# Shaping a minibinder against a hemerythrin-like protein

The target is a hemerythrin-like domain-containing protein from Actinomycetes, possibly a single domain of the full chain. The binding site is a patch of helices and loops where leucine, proline and phenylalanine side chains lie beside positively charged arginines.

Target sequence: MTTTHTADTDPTPASALRGSHARIPETGEPTVDQLRLPGQAAAPDGPLDPFMMYLAHHGFRRDLAEFAEAVPHTPVPDHTTWRALQARWSVFREILHHHHAGEDAWIWPMLESRCTSAERAVLDAMEAEHGMIDPLLEACDAGFATMAAGADADARAELSRVLAETHDHLAAHLAHEENDALTLIQQHLTVDEWTELEEKFGEDSSLRDALRLAPWMLKGLDDDTLGILRPRIPRPLWLFAKLGSRSFRRADRRAFRYHPDATH

Starting binder, 79 residues: GDLDDDELQALKIRLYAEALELVRELGPRITPRSIERRYRRFMRRQGLDGIDPARWEELRRLFFEYVDVAGEMEHFSFF

Here is the predicted structure of the unmutated complex.
């Protein structure tokens, strides 16, 4: 069990904060084997199982990487593909918006009342980072709309540049959240409280939303990972993944038609 | 085969929505007979009461499964 972080020469903010106001699990509840997905920066120990958050983060990293790779290879005159890319981008945007909005509305406020000043600075950074990423996301929205309406190679190049910048900023933000905010979640929230928060994220979700979200979350996971998830995910969500998979895969193939790894 | 893969997938989604409605309407009063009756009514409304018997039985088994799954969601409360 040797972990090497060559880019980490100093203690992260999470390391510094863990010792200052740590919260021990109240009843010695069993710790959870934390989910670790490709690209994930951390999986803080504790009694909570935030696997849905890790799945969402995996999907955000995956989608941005795929958009960033596909866009420069998509021919400018292929209007059908640009409309498919725009529609697929809107799926990513809706899911990301819901995720960030739920964090800002429900998770950070619950933690703020329990955190030290140093710990609260982490939560303030999370909200500030959401606000700093928003203009980049809006620029991508406009770029995809421009390409879908008919544009040129200069517009494609600009969209490609903004996507790469958005990818870098969001990946850094997700890593910051995984290292520091998830540590505070494990330290300060009970299992019952976390369950209530998860329920709030699911409120007002339509069947249509679930049929889209479930296959989106599971895309790109190998069979070993899916096996690990099997007992964690409620049976209805597996059904939604199965029922929505055909439609999702079709939209995905159309959007990413020119992704370099689309056909081997 | 009267249904292509896309039509079949769309039908299965509607079948689940019907199961969810049944669970909300009857809750603990659900019986195998009520499930069977609802399935037959649903298929008639879809214009599919004369399809291939193997396909009919496949969808019937799925409907029973979907009622069970929809009941599990009510227990979890997505509120």
């Amino acid at each position: 069990m040797t972990t090497t972080h060559t880019a980490d020469t100093d203690p992260t903010p999470a390391s510094a904060l863990r010792g200052s106001h740590a919260r021990i699990p109240e009843t010695g509840e069993p710790t959870v084997d934390q989910l670790r997905l490709p690209g994930q920066a951390a999986a803080p120990d504790g009694p909570l199982d935030p696997f849905m958050m890790y799945l969402a983060h995996h999907g955000f990293r995956r989608d941005l990487a795929e958009f960033a790779e596909a866009v420069p290879h998509t021919p400018v005159p292929d209007h059908t593909t640009w409309r498919a890319l725009q529609a697929r981008w809107s799926v990513f945007r809706e899911i990301l918006h819901h995720h960030h909005a739920g964090e800002d509305a429900w998770i950070w406020p619950m933690l703020e009342s329990r955190c030290t000043s140093a710990e609260r600075a982490v939560l303030d950074a999370m909200e500030a980072e959401h606000g700093m990423i928003d203009p980049l996301l809006e620029a991508c929205d406009a770029g995809f709309a421009t390409m879908a309406a008919g544009a040129d190679a200069d517009a494609r190049a600009e969209l490609s540049r903004v996507l790469a910048e958005t990818h870098d900023h969001l990946a850094a933000h997700l890593a910051h959240e995984e290292n520091d905010a998830l540590t505070l979640i494990q330290q300060h929230l009970t299992v019952d409280e976390w369950t209530e928060l998860e329920e709030k994220f699911g409120e007002d979700s339509s069947l249509r939303d679930a049929l889209r979200l479930a296959p989106w979350m599971l895309k790109g996971l190998d069979d070993d990972t899916l096996g690990i998830l099997r007992p964690r995910i409620p049976r209805p969500l597996w059904l939604f993944a199965k029922l929505g998979s055909r439609s999702f895969r079709r939209a995905d193939r159309r959007a990413f038609r020119y992704h370099p790894d689309a056909t081997h | 085969g009267d249904l292509d893969d896309d039509e079949l997938q769309a039908l299965k989604i509607r079948l689940y929505a019907e199961a969810l409605e049944l669970v909300r309407e009857l809750g603990p009063r659900i019986t195998p007979r009520s499930i069977e009756r609802r399935y037959r009514r649903f298929m008639r409304r879809q214009g599919l009461d004369g399809i291939d018997p193997a396909r009919w039985e496949e969808l019937r088994r799925l409907f029973f499964e979907y009622v069970d799954v929809a009941g599990e969601m009510e227990h979890f409360s997505f509120f």

All structures and changes in binding described here are computed, not measured. Each round edits the best design so far, called the template, and is judged against it.

## The helices across the site

Round 1 makes V69W and M73W in the binder's third helix. Val69 rests on target Arg235, Pro236 and Leu239, and Met73 on Pro236 and Phe240. How would you characterise their impact on the bound state?

Result: It is predicted to be greatly destabilised, and no reliable pose emerges. The tryptophans may be too bulky for this close fit, though neither is tested alone. The template stays.

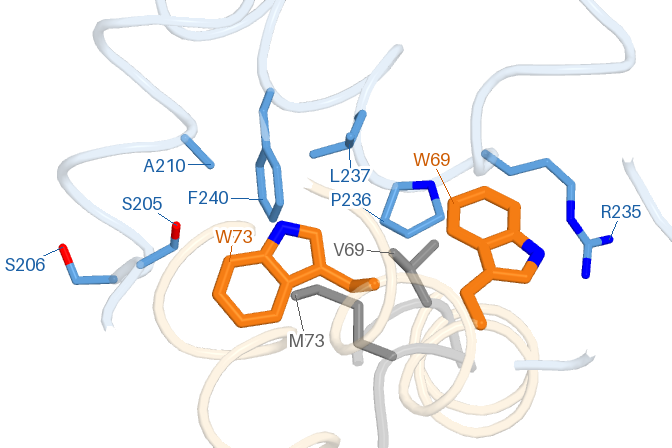
V69W and M73W near target Arg235, Pro236 and Phe240, with old side chains gray, new ones orange and target residues blue. Here and below, any dashes link polar atoms that lie close in one sampled model; a bond that most other predictions lack is treated as absent in the text.

Round 2 makes Y16F in the first helix, where Tyr16 lies against target Leu207, Leu239 and Phe240. Is binding tightened or loosened?

Result: Tightened, by the look of the prediction. Phe16 keeps those neighbours and adds Leu243. Removing the hydroxyl probably spares the cost of burying a polar group among oily side chains. Y16F enters the template.

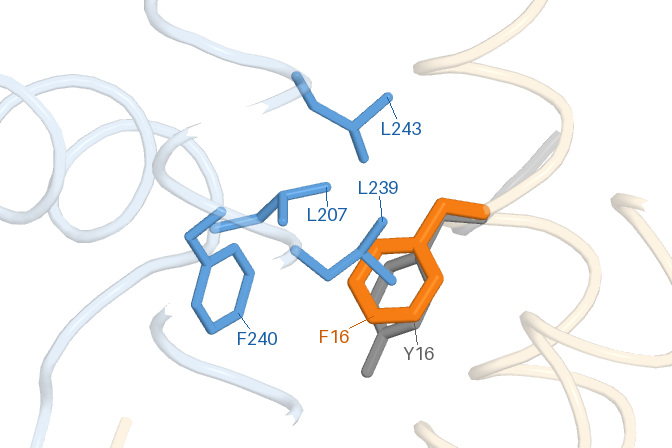
Y16F with target Leu207, Leu239, Phe240 and Leu243.

Round 3 makes Q9R in the same helix. Gln9 hydrogen-bonds to the backbone of target Leu243 and leans on Arg246. Does the edit reduce affinity?

Result: Yes, it reduces predicted affinity. Arg9 still touches Arg246, but the hydrogen bond is gone and like charges now sit together, both plausible penalties. The edit is dropped.

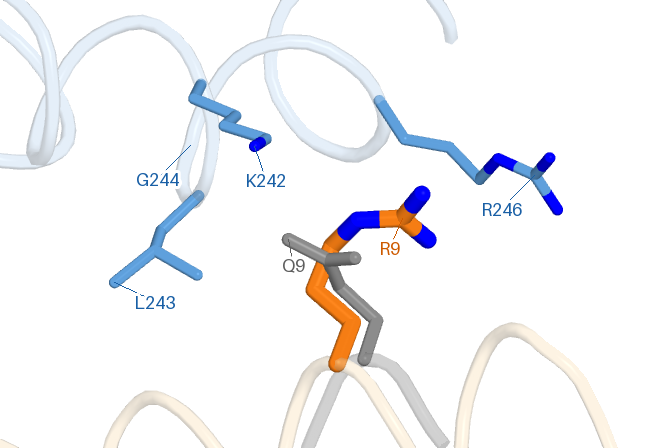
Q9R with target Lys242, Leu243 and Arg246.

## The third helix and the tail

Round 4 makes D68N and F78S. Asp68, in the third helix, forms a salt bridge with target Arg235, while Phe78, in the binder's tail loop, rests on Pro234. Is the target held more firmly than by the template?

Result: No, less firmly in the model, and the pose shifts. Asn68 keeps a hydrogen bond to Arg235 without the charge pairing, and Ser78 finds no lasting contact. Either loss could matter, and neither edit is kept.

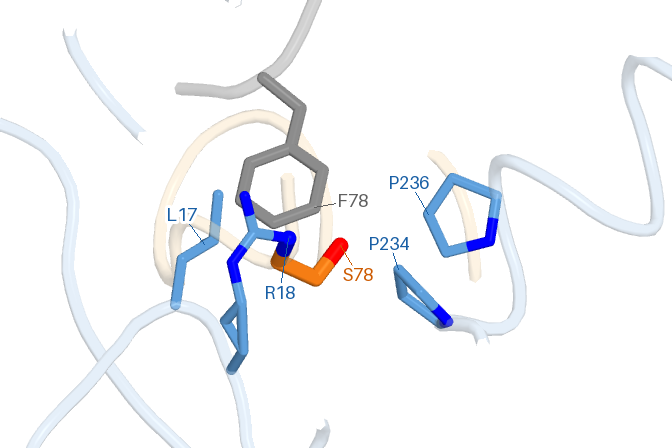
F78S near target Pro234 and Pro236, with the old binder laid onto the new pose.

Round 5 makes Y66M and F78Y. Tyr66, in the third helix, covers target Leu239, and Phe78 lies on Pro234. Do these edits improve or worsen binding?

Result: They worsen predicted binding greatly. Met66 meets Leu243 instead, Tyr78 only grazes Gly202 and Ser205, and binder Phe76 also leaves Pro234. A new salt bridge from binder Glu65 to target Lys242 apparently cannot offset the lost packing. The template stands.

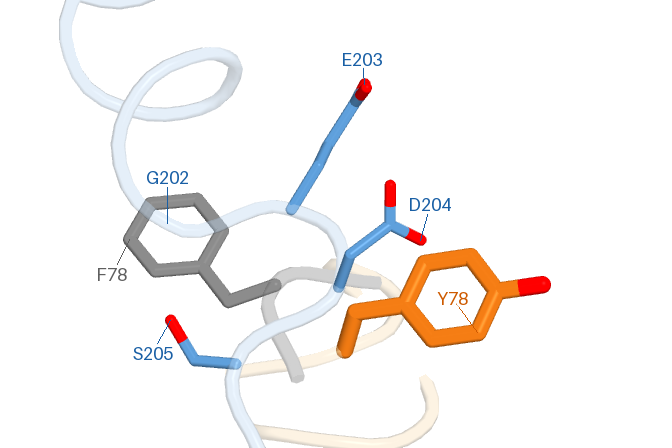
F78Y near target Gly202 and Ser205, with the old binder laid onto the new pose.

Round 6 makes Y66S alone, replacing the ring that covers target Leu239. What is the impact on the bound state?

Result: The model has it severely destabilised, with no trustworthy pose. Serine is small and polar, and presumably cannot cover the leucine as a ring does. Tyr66 stays.

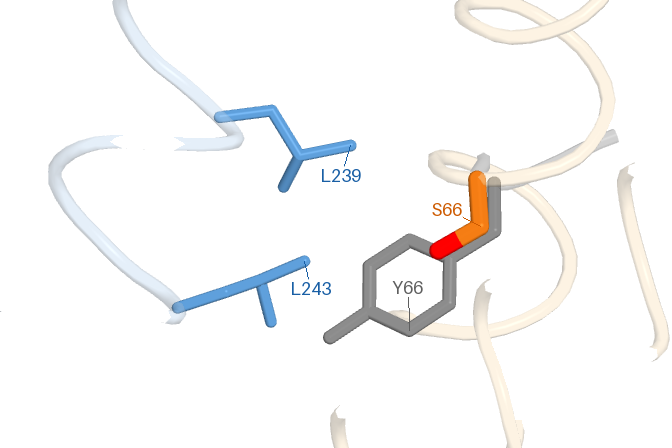
Y66S with target Leu239 and Leu243.

## Nonpolar and polar contacts along the interface

Round 7 makes I13T and F79Y. Ile13, in the first helix, touches target Leu211, and Phe79, in the tail, touches Leu213 and Leu237. Is binding tightened or loosened?

Result: Loosened, according to the prediction. The pose moves, leaving Thr13 just brushing Leu211 and Leu243, and Tyr79 just brushing Glu199. Each edit brings a hydroxyl to a leucine contact, a likely mismatch, but their effects cannot be separated. Both are dropped.

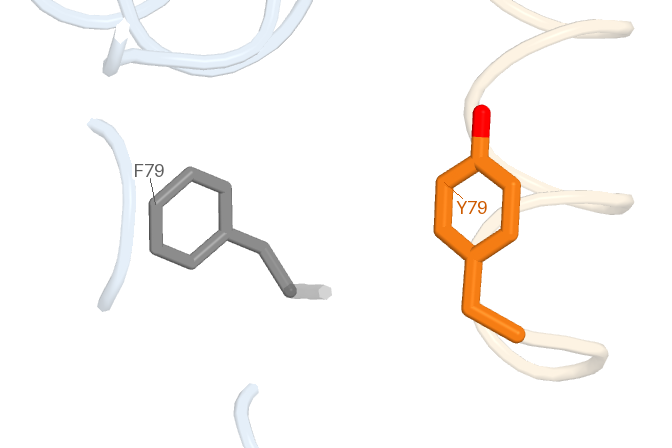
F79Y, with the old binder laid onto the new pose and no target residue close enough to draw.

Round 8 makes Q9F and F78V. Gln9 bonds to the backbone of target Leu243 and touches Arg246, while Phe78 sits on Pro234. Does the pair reduce affinity?

Result: Yes, predicted affinity falls sharply, and the model cannot settle on a pose. Phenylalanine cannot supply glutamine's hydrogen bond and valine has less reach than a ring, so either could contribute. The template is unchanged.

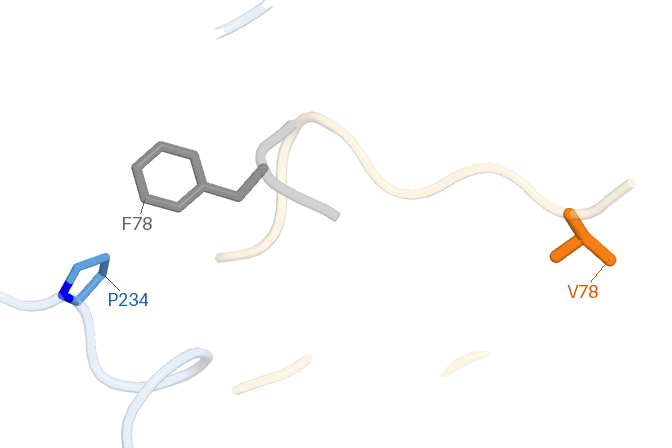
F78V near target Pro234, with the variant laid onto the earlier design's pose.

Round 9 makes E65Y and M73A in the third helix. Glu65 has no consistent partner, and Met73 touches target Pro236 and Phe240. Is the target held more firmly?

Result: Yes, more firmly in the prediction. Tyr65 skims Arg235, and Ala73 keeps only Pro236. In the first helix, Ile13 moves from target Leu211 to Leu243, and Leu20 reaches Leu207. The helices may be seating differently, but the contacts do not reveal which edit helps. Both join the template.

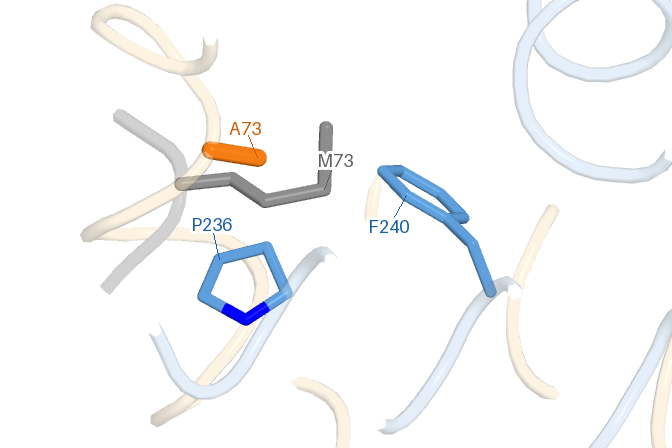
M73A with target Pro236 and Phe240.

Round 10 makes D68W, replacing the aspartate paired with target Arg235. Does it improve or worsen binding?

Result: It worsens predicted binding drastically, leaving no credible pose. Like asparagine in round 4, tryptophan removes the negative charge, and its bulk may add to the cost. Asp68 stays.

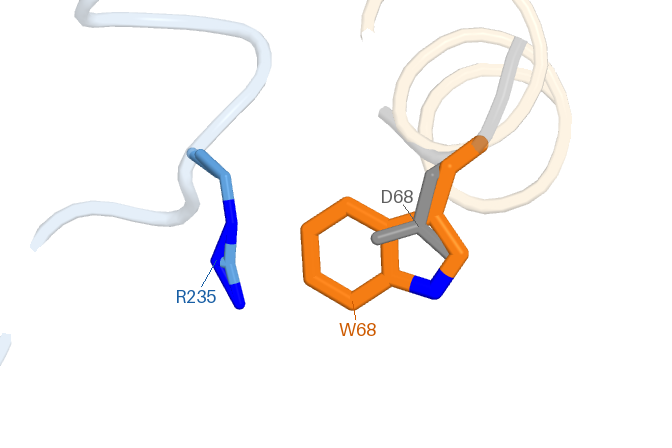
D68W with target Arg235.

Round 11 makes A73I and F78V. Ala73 touches target Pro236, and in this template Phe78 rests on Phe240. What happens to the bound state?

Result: Its predicted stability is essentially unaltered. Ile73 keeps Pro236, Val78 touches Leu213 and Phe240, and binder Ile13 regains Leu211. Both positions seem to accept other nonpolar side chains, unless the effects cancel. That casts suspicion on Q9F in round 8, although the template differed then. Neither edit is adopted.

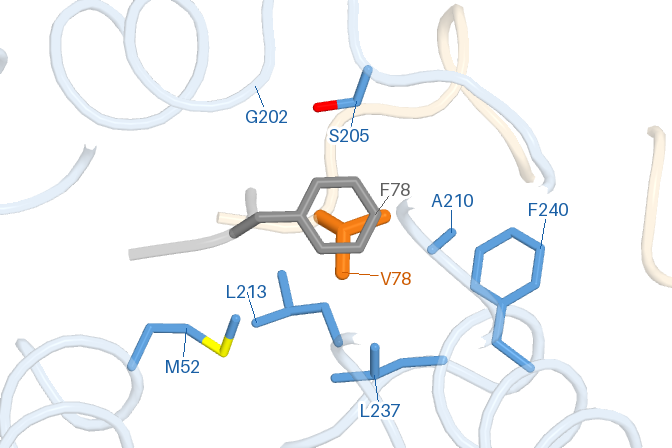
F78V with target Leu213, Leu237 and Phe240.

Round 12 makes I13W and V69Q. Ile13 lies on target Leu243, and Val69 on Arg235, Pro236 and Leu239. Is binding tightened or loosened?

Result: Greatly loosened, by the look of the model, which gives no dependable pose. Trp13 may crowd its site, and Gln69 brings a polar amide to a largely nonpolar one, so blame is uncertain. The template remains.

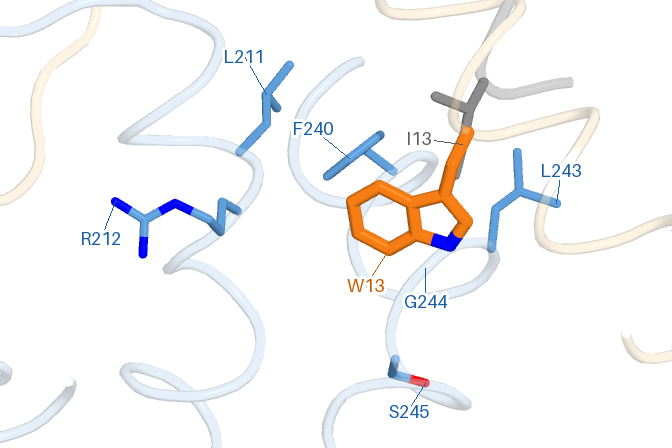
I13W with target Leu211, Phe240 and Leu243.

## Around the target's prolines and leucines

Round 13 makes F76L and S77G where the third helix meets the tail. Phe76 touches target Pro234 and Pro236, and Ser77 grazes Glu198. Does the pair reduce affinity?

Result: No, it raises predicted affinity greatly. Leu76 keeps Pro234, and Gly77 has no regular partner. Binder Phe78 gains Pro234, Phe79 gains Ser206 while leaving Met52, and Ile13 recovers Leu211 while Leu20 leaves Leu207. A smaller side chain followed by a flexible glycine may let the tail settle better, though neither edit is isolated. Both enter the template.

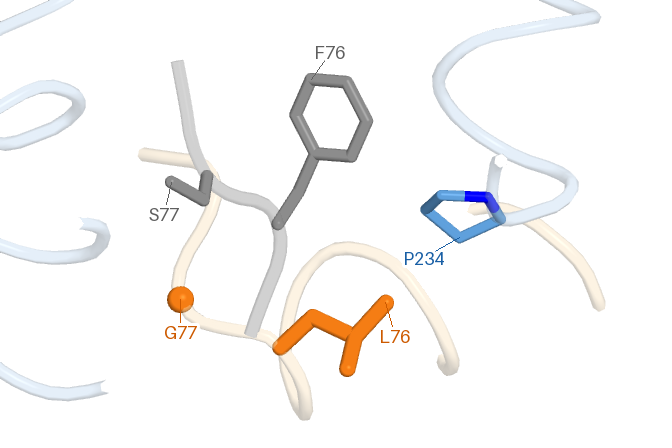
F76L and S77G near target Pro234, with the old binder laid onto the new pose.

Round 14 makes E72N in the third helix. Glu72 forms a salt bridge with target Arg235 and touches Pro236. Is the target held more firmly?

Result: No, far less firmly in the model. Asn72 still touches Pro236, but the salt bridge disappears and binder Phe78 leaves that proline. The shorter, neutral side chain is probably a poor partner for the arginine. Glu72 stays.

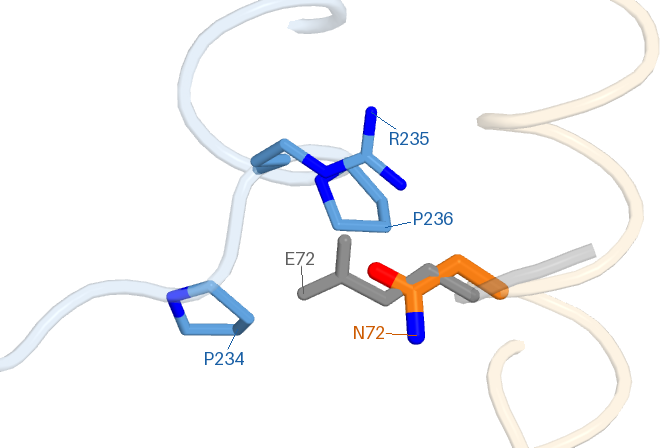
E72N with target Pro234, Arg235 and Pro236.

Round 15 makes I13F and Y66M. Ile13 touches target Leu211 and Leu243, and Tyr66 covers Leu239. Do these edits improve or worsen binding?

Result: They worsen predicted binding greatly. Phe13 lies on Leu207, Arg208 and Leu211, and Met66 again trades Leu239 for Leu243. The echo of rounds 5 and 6 suggests that losing Tyr66 is costly, though Phe13 may share the blame. Both edits are dropped.

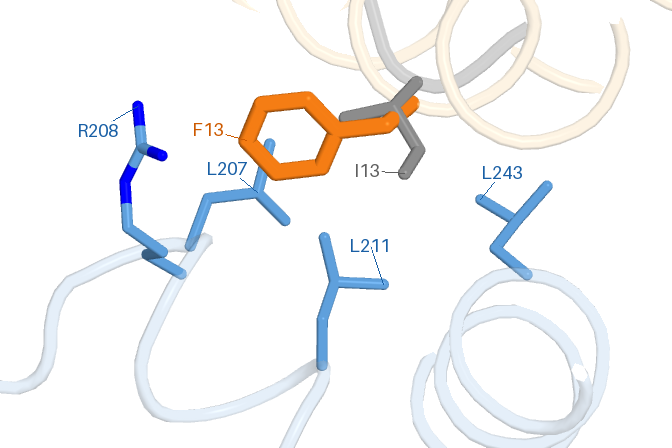
I13F with target Leu207, Arg208, Leu211 and Leu243.

Round 16 makes A73K, replacing the alanine against target Pro236. How would you characterise its impact on the bound state?

Result: It is predicted to be strongly destabilised. The pose shifts, Lys73 finds no stable contact, and binder Ile13, Phe16 and Leu76 lose target Leu211, Leu207 and Pro234 respectively. Since isoleucine appears tolerated here, charge is a likelier problem than size alone. Ala73 stays.

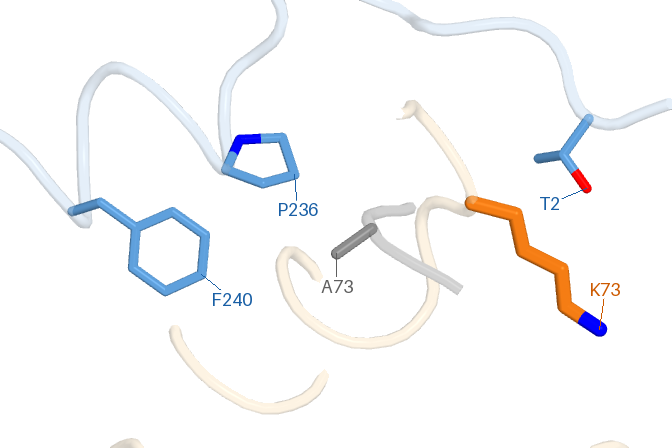
A73K with target Pro236 and Phe240.

## What this target wants from a binder

The best design is the template from round 13, carrying Y16F, E65Y, M73A, F76L and S77G. It is predicted to bind far better than the starting design, with a confidently modelled interface.

Its sequence: GDLDDDELQALKIRLFAEALELVRELGPRITPRSIERRYRRFMRRQGLDGIDPARWEELRRLFFYYVDVAGEAEHLGFF

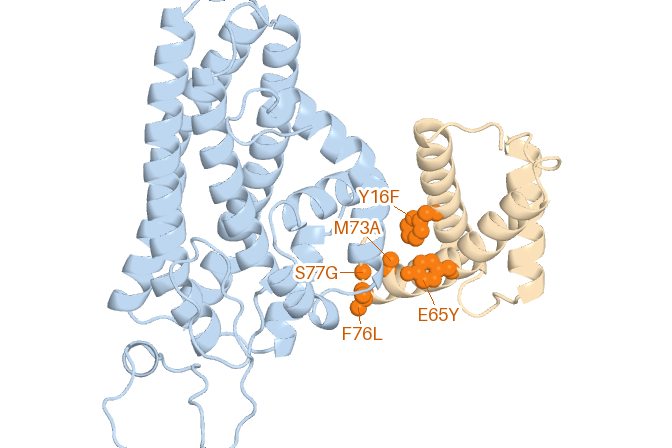
The whole final complex, with the target pale blue, the binder pale orange and the side chains that differ from the start as orange spheres.

The predictions favor a nonpolar centre, with binder Phe16 against target Leu207, Leu239, Phe240 and Leu243, and Tyr66 over Leu239. They also favor compact nonpolar side chains at binder positions 13, 69 and 73, although Ile13 and Val69 are only ever changed alongside other residues. Leu76 and Gly77 are favored as a pair, in a design where the tail's Phe78 and Phe79 both reach target Phe240.

Around that centre, the models keep acids facing the target's arginines: Asp68 and Glu72 at Arg235, and the unedited Asp6 at Arg246 and Arg250. Binder Gln9 supplies a hydrogen bond to the backbone of target Leu243.

The predictions argue against positive charge at binder positions 9 and 73, losing the acid at 68 or 72, and giving up the ring at 66. On the less certain evidence of paired edits, they also discourage tryptophan at 13, 69 or 73 and added hydroxyls at 13, 78 or 79.